Scientist: The target is Arabidopsis thaliana NPY3: DWWVEDLAELSIDLFKRVVSTIRRKGGVLPEVIGEALEVYAAKRIPGFMIQNDDNDDEEDVMEQRSLLETLVSMLPSEKQSVSCGFLIKLLKSSVSFECGEEERKELSRRIGEKLEEANVGDLLIRAPEGGETVYDIDIVETLIDEFVTQTEKRDELDCSDDINDSSKANVAKLIDGYLAEISRIETNLSTTKFITIAEKVSTFPRQSHDGVYRAIDMFLKQHPGITKSEKKSSSKLMDCRKLSPEACAHAVQNERLPLRVVVQILFFEQVR

The starting nanobody, numbered sequentially, is: QVQLQESGGGLVQPGSSLRLSCAASGFTFDNYDMNWVRQAPGKGPEWVSSISSSGYSTYYATSVKGRFSISRDNPSKTLYLQMNSLRPEDSAVYYCAAQWGYEDSEYQYRGQGTQVTVSS

Co-folded model of the target and the binder:
Amino acid sequence: DWWVEDLAELSIDLFKRVVSTIRRKGGVLPEVIGEALEVYAAKRIPGFMIQNDDNDDEEDVMEQRSLLETLVSMLPSEKQSVSCGFLIKLLKSSVSFECGEEERKELSRRIGEKLEEANVGDLLIRAPEGGETVYDIDIVETLIDEFVTQTEKRDELDCSDDINDSSKANVAKLIDGYLAEISRIETNLSTTKFITIAEKVSTFPRQSHDGVYRAIDMFLKQHPGITKSEKKSSSKLMDCRKLSPEACAHAVQNERLPLRVVVQILFFEQVR
Amino acid sequence: QVQLQESGGGLVQPGSSLRLSCAASGFTFDNYDMNWVRQAPGKGPEWVSSISSSGYSTYYATSVKGRFSISRDNPSKTLYLQMNSLRPEDSAVYYCAAQWGYEDSEYQYRGQGTQVTVSS
Repeated sequence: DWWVEDLAELSIDLFKRVVSTIRRKGGVLPEVIGEALEVYAAKRIPGFMIQNDDNDDEEDVMEQRSLLETLVSMLPSEKQSVSCGFLIKLLKSSVSFECGEEERKELSRRIGEKLEEANVGDLLIRAPEGGETVYDIDIVETLIDEFVTQTEKRDELDCSDDINDSSKANVAKLIDGYLAEISRIETNLSTTKFITIAEKVSTFPRQSHDGVYRAIDMFLKQHPGITKSEKKSSSKLMDCRKLSPEACAHAVQNERLPLRVVVQILFFEQVR
Repeated sequence: QVQLQESGGGLVQPGSSLRLSCAASGFTFDNYDMNWVRQAPGKGPEWVSSISSSGYSTYYATSVKGRFSISRDNPSKTLYLQMNSLRPEDSAVYYCAAQWGYEDSEYQYRGQGTQVTVSS
């Protein structure tokens, strides 16, 4: 650990050479290499701990881009070597400094391996300038796709179903929360985009559909101009039978929901 | 049974800081936006601050913006209010309140409150 702090004092070229030499010799766990990278990034990238979009010097951006791309190239391949939080900070920085596609794809792949460890705030990544939305929604779709792809591979290998189900449940909860938060923030979020993201995790286990309901309700509240057809399509994302009593109590008084949905909720409450 | 238990209030001098906590149980904390509401003697309730269910979006009344900071820890089911640069007009009973829908006019759950008194 102490030599990790000393390495953070080096220029990026020396840091890379020293770390590469340590890796070639062996005897150092990948987790220690990951720690070295994280300490280096925290010290040498301004604003790494909190995404900072006040870069205004083109030379500074180029220097930070090059440094960041070098750090990404040095990530150990072992899953446990780096945390999801660190990877997401690298991804946020890579967006801010306009890193190349290869680096962003590798970060996305690695985050997908560990997506269940993320928080909603981690997924709120600033969009490039000139976009319709404040936050980059497409990058989140990519992260979900990576998780789904990797989960499907684990299912094919007949890995432990309990671990996969727990991972899927955590991601479903994460994405339900993300959809609620992004709906609160983005007035330009399309119904198609909302539904597309929700459907990627629709088959994942959930203790209830309360989170899905909250996401739908927030979307409807913040997008009053959507059509009746769009309201219907969005409302189909939830299974009314899987709502908790507290969610049902809220939903039956909710004028934003299609009347048909409210009637279904009332019917299922009576039959129960 | 639903419980919201506030703590951390007290008697302090102007300029001091206090941190309020609200421990929640009996409901799915992560599904609710959380609020701090205060009530001074002889006055109606005054909204102070809100935080989204995820913790990402925070909102403040103009009278406290820049001095107060709301946060939540969903794993421990706890809501916080960090109050800095306290003034005599901040004296009130502070309640935490849970709210299912954004901009709903009613809180689904409210705690008993904790007294904050700022005087020299």

Colleague: Every structure and effect here is computed by prediction rather than measured.

Scientist: In the binder, Phe27 grazes target Glu246, Ser54 contacts target Val120 and Glu181, and Asp104 hydrogen-bonds to target His250. What does F27E/S54A/D104F do to engagement?

Colleague: It is predicted to be far weaker, so the starting sequence remains the working design. Phe104 rests against target His250, Gln253 and Asn254, but the hydrogen bonds from positions 54 and 104 vanish, as does binder Asp33's salt bridge to target Arg214. Those polar losses may outweigh the new packing.

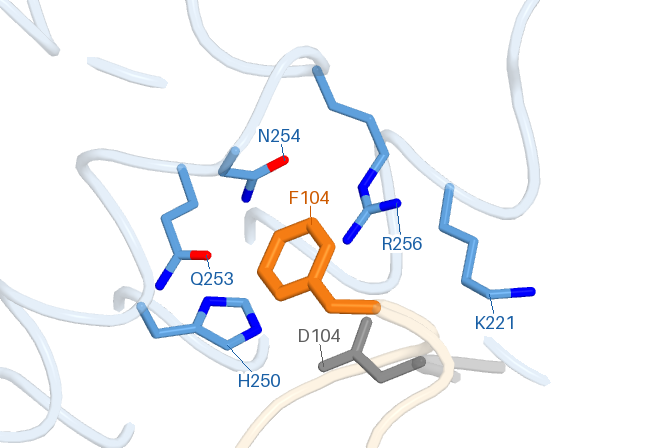
D104F near target His250, Gln253 and Asn254, with the old side chain gray, the new orange and target residues blue. Only one of the repeated predictions is pictured each time, with dashes for its possible hydrogen bonds; the text follows the consensus of the predictions, so the two can differ.

Scientist: Binder Tyr56 touches target Leu124, Tyr135, Glu181 and Ile185, while Pro88 and Gln108 make no lasting contact. Is Y56W/P88A/Q108R stronger or weaker?

Colleague: Stronger, as modelled, and it becomes the working design. Trp56 covers much the same patch, and Arg108 forms a salt bridge with target Glu246. That charge pairing may help, though no mutation is isolated.

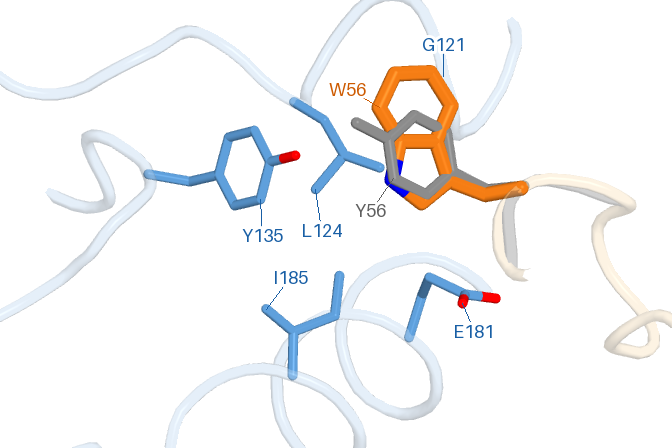
Y56W among target Gly121, Leu124, Tyr135, Glu181 and Ile185.

Scientist: Binder Trp56 and Ser57 meet target Glu181, Trp100 lies against target Tyr213, Arg214 and His250, and Tyr102 against target Met218 and Lys221. What happens to affinity with W56M/S57Y/W100Y/Y102E?

Colleague: Predicted affinity falls sharply. The mutant cannot be placed reliably on the target, so there are no contacts to interpret. Changing both CDR2 and CDR3 may remove too much support.

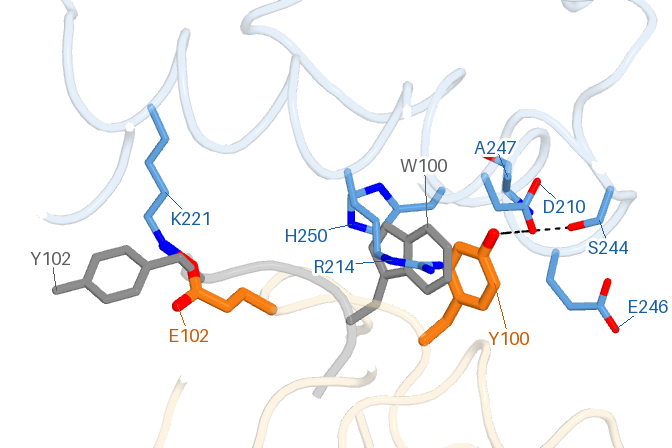
W100Y/Y102E near target Asp210, Arg214, Lys221 and His250.

Scientist: Binder Asn31 and Ser53 hydrogen-bond to target Arg214, Trp56 touches target Tyr135, and Glu103 brushes target Lys221 and Arg256. Should N31Q/S53E/W56M/E103W be avoided?

Colleague: Yes, computed binding drops. Glu53 gains a salt bridge to target Arg214 while binder Asp33 loses its own. Trp103 likewise takes over target Lys221 from binder Tyr102, and Met56 misses target Tyr135. The new contacts seem mostly to displace existing ones.

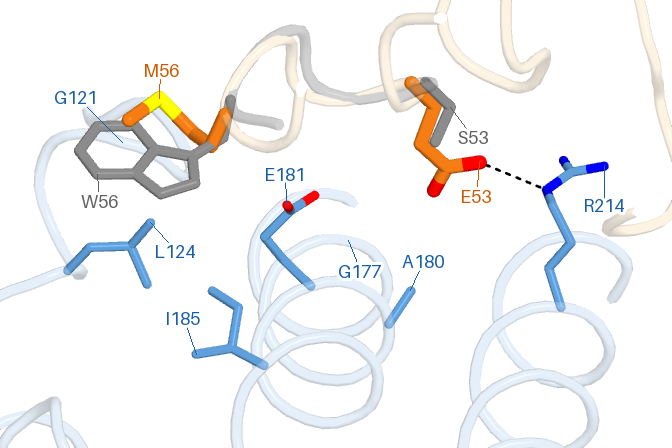
W56M/S53E near target Leu124, Glu181 and Arg214.

Scientist: Binder Trp56 covers the target's Leu124 patch, Asp104 grazes target His250, and Arg108 pairs with target Glu246. Ala88 and Glu106 lack steady partners. Is W56Y/A88P/D104P/E106Y/R108Q neutral?

Colleague: No, it is predicted to be beneficial and becomes the working design, differing from the start only by D104P/E106Y. Tyr56 regains target Ile185 and its hydrogen bond to target Tyr135, while binder Tyr102 bonds to target Arg214's backbone. Neither Pro104 nor Tyr106 holds the target, so they may act through CDR3's shape, which proline could stiffen.

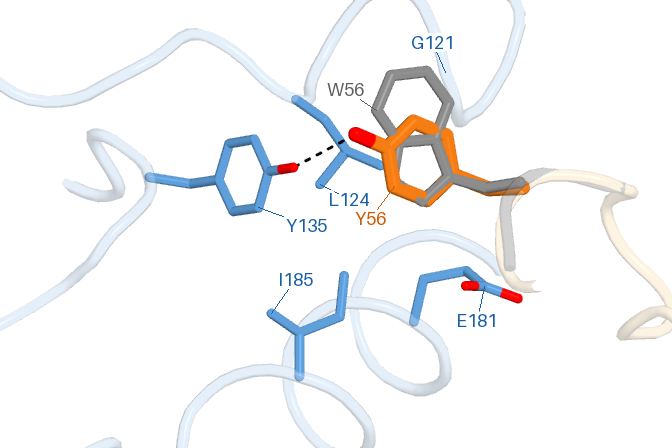
W56Y among target Leu124, Tyr135, Glu181 and Ile185.

Scientist: Binder Ser53 now just brushes target Arg214, Tyr56 bonds to target Tyr135, and Tyr106 has no partner. What affinity change is expected for S53G/Y56W/Y106E?

Colleague: None to speak of, so the working design stays. Gly53 and Glu106 make no steady contact, and Trp56 keeps the bond to target Tyr135, suggesting either ring suits that patch.

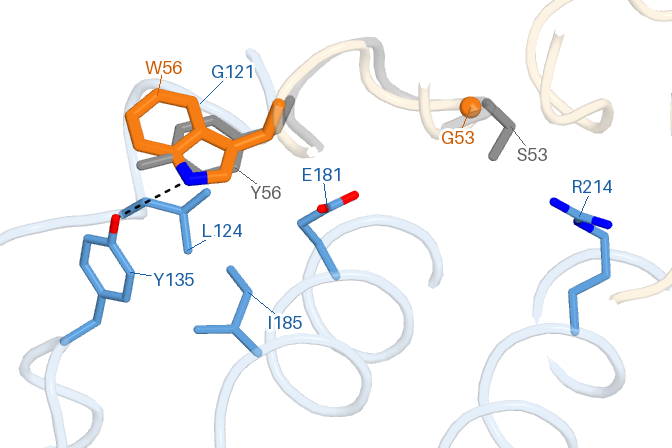
Y56W/S53G near target Leu124, Tyr135, Glu181 and Arg214.

Scientist: Binder Trp100 lies against target Asp210, Tyr213, Arg214, Glu246, Ala247 and His250. What is predicted for W100F?

Colleague: Probably no change in engagement, and it is not kept. Phe100 retains all those partners except Glu246, so a single ring appears sufficient.

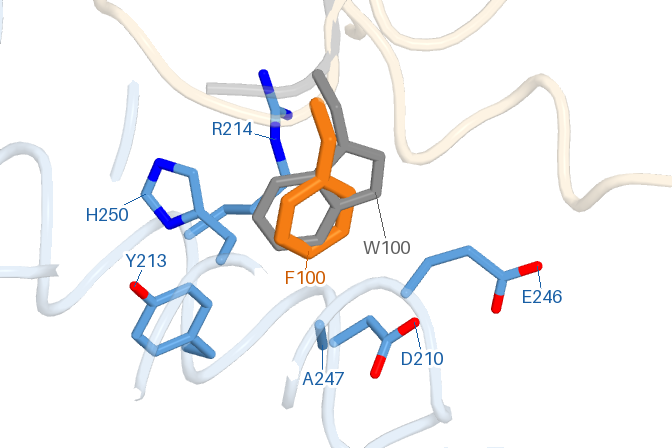
W100F among target Asp210, Tyr213, Arg214 and His250.

Scientist: With binder Ser53 still skimming target Arg214 and Tyr56 bonded to target Tyr135, is S53G/Y56W alone stronger or weaker?

Colleague: Neither, it is modelled on par with the working design, which stays. Trp56 keeps that bond and reaches target Gln51 but loses Ile185. Since adding Y106E gives a similar result, position 106 seems to matter little in this setting.

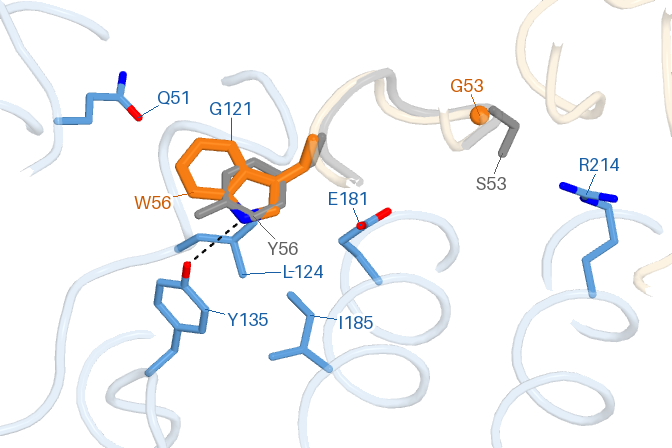
Y56W/S53G near target Gln51, Leu124, Tyr135 and Arg214.

Scientist: Neither binder Asn35 nor Tyr106 touches the target consistently. What happens with N35H/Y106E?

Colleague: Computed affinity falls. Neither new residue makes steady contact, but binder Tyr56 loses its packing against target Gly121 and Glu181. Because Y106E looks tolerable elsewhere, the bulkier His35 is the likelier cause, perhaps by shifting the loops.

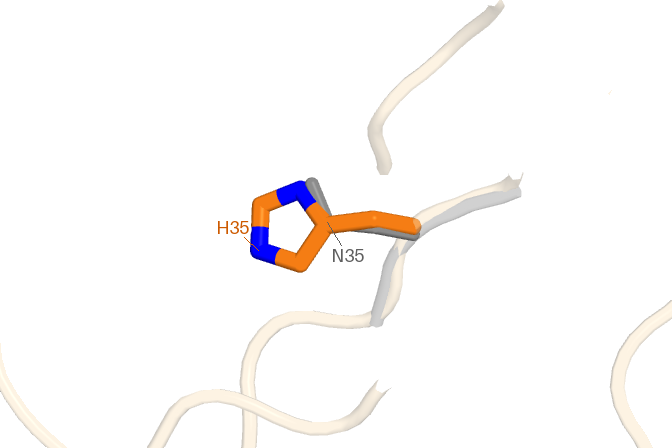
N35H, with no target residue close enough to draw.

Scientist: Binder Glu6 is a framework residue without a target partner, and Tyr56 sits against target Tyr135 and Ile185. Should E6A/Y56W be avoided?

Colleague: Yes, predicted binding drops. Trp56 keeps most of the patch, but binder Trp100's backbone hydrogen bond moves from target Arg214 to His250. Other mutants tolerate Trp56, so an indirect framework effect from Ala6 is plausible.

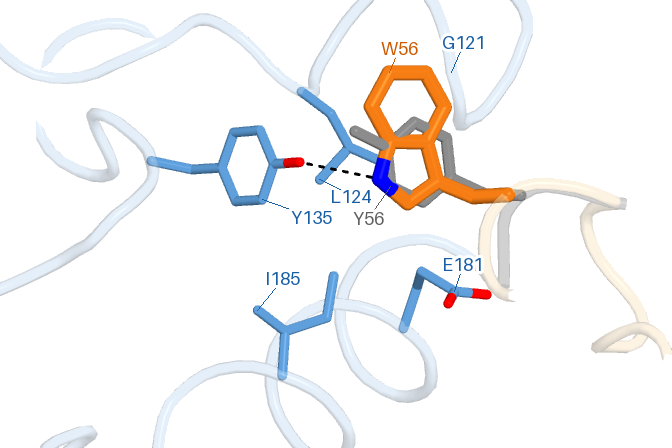
Y56W beside target Gly121, Leu124, Tyr135 and Glu181.

Scientist: Binder Trp100 rests against target Asp210 without hydrogen-bonding to it. Is W100Y neutral?

Colleague: No, it is predicted to be slightly beneficial and joins the working design. Tyr100 keeps most of the packing and the backbone bond to target Arg214, and adds a hydrogen bond to target Asp210. Phenylalanine brings no gain, so the hydroxyl probably makes the difference.

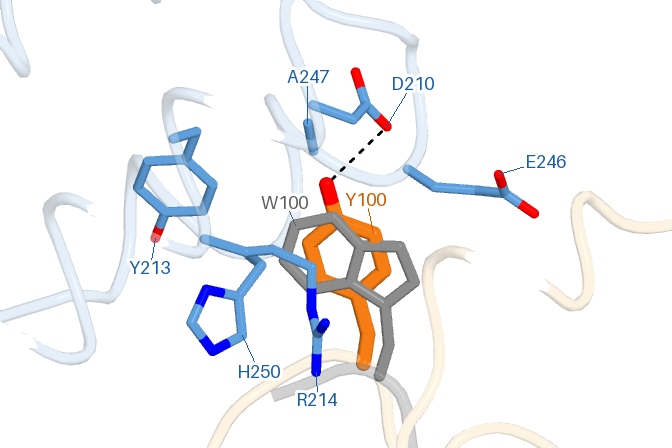
W100Y among target Asp210, Tyr213, Arg214 and His250.

Scientist: Binder Ser57 bonds to target Glu181, Tyr100 to target Asp210, and Tyr106 grazes target Gln253. What affinity change is expected for S57T/Y100W/Y106E?

Colleague: A large decrease. Thr57 keeps its bond and touches target Arg184, but the Asp210 bond goes, binder Tyr56 leaves target Glu181, and binder Tyr102 leaves target Arg214. The other two mutations seem mild elsewhere, so threonine's extra methyl may crowd CDR2, or the combination may be responsible.

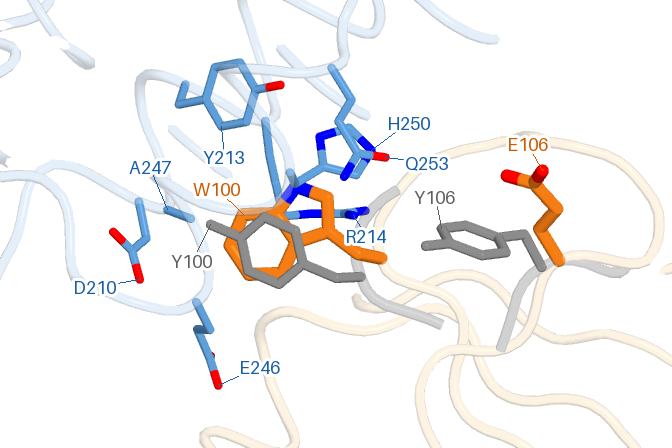
Y100W/Y106E near target Asp210, Arg214, His250 and Gln253.

Scientist: Binder Tyr109 hydrogen-bonds to target Glu246. What is predicted for Y109K?

Colleague: Probably slightly weaker engagement. Lys109 forms a salt bridge with the same glutamate, so the contacts do not explain the dip.

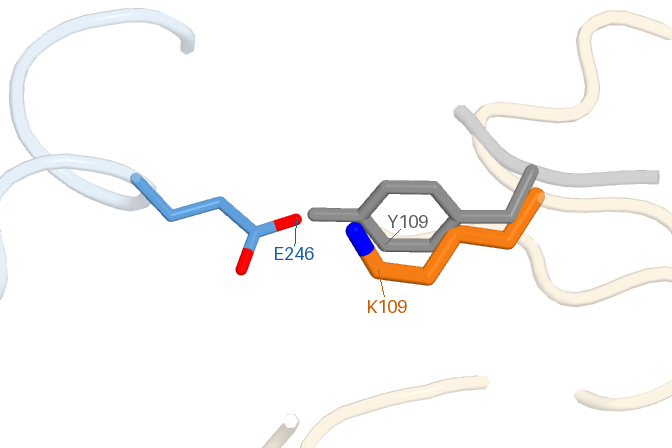
Y109K beside target Glu246.

Scientist: Binder Ser52 hydrogen-bonds to target Glu181. Binder Glu103 bonds to target His250 and pairs with Arg256, close to the like-charged Asp217. Is S52E/E103S stronger or weaker?

Colleague: Far weaker in the prediction, with no dependable bound arrangement. Glu52 could repel target Glu181, and Ser103 cannot form a salt bridge, but their effects cannot be separated.

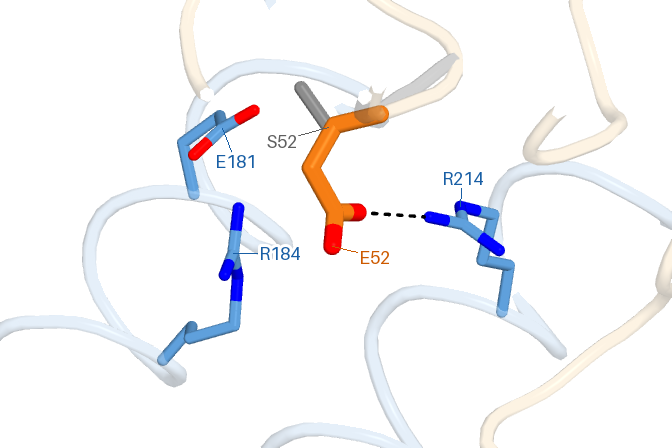
S52E near target Glu181, Arg184 and Arg214.

Scientist: Which design comes out best overall?

Colleague: The one carrying W100Y/D104P/E106Y, predicted to bind far better than the start: QVQLQESGGGLVQPGSSLRLSCAASGFTFDNYDMNWVRQAPGKGPEWVSSISSSGYSTYYATSVKGRFSISRDNPSKTLYLQMNSLRPEDSAVYYCAAQYGYEPSYYQYRGQGTQVTVSS

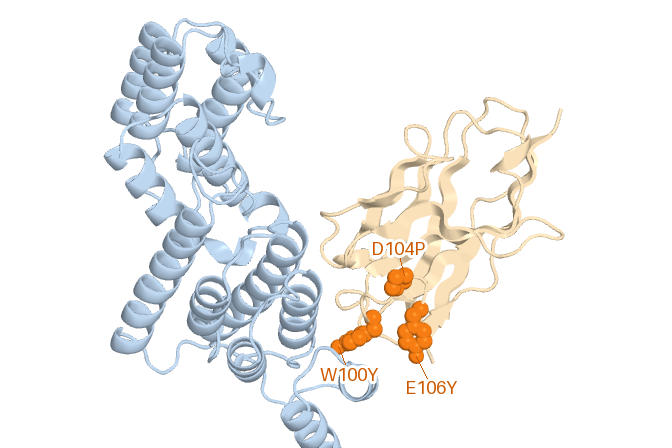
The final complex, with the target pale blue, the binder pale orange and the W100Y/D104P/E106Y side chains as orange spheres.

Scientist: What does this target want from a binder?

Colleague: The predictions favor acidic CDR1 residues, with Asp30 facing target Lys173 and Asp33 facing target Arg184 and Arg214. In CDR2 they favor small hydrogen-bonding serines at 52, 54 and 57 around target Glu181, plus tyrosine or tryptophan at 56 against target Leu124 and Tyr135.

In CDR3 they favor an aromatic at 100, with tyrosine slightly ahead, and Tyr102 along target Arg214, Met218 and Lys221. Binder Glu103 pairs with target Arg256, binder Tyr109 bonds to target Glu246, and binder Pro104 may shape the loop.

They argue against enlarging binder Ser52 or Ser57, disturbing Asp33's salt bridges, or changing Glu6 or Asn35, though each of those warnings comes from mutants with several mutations.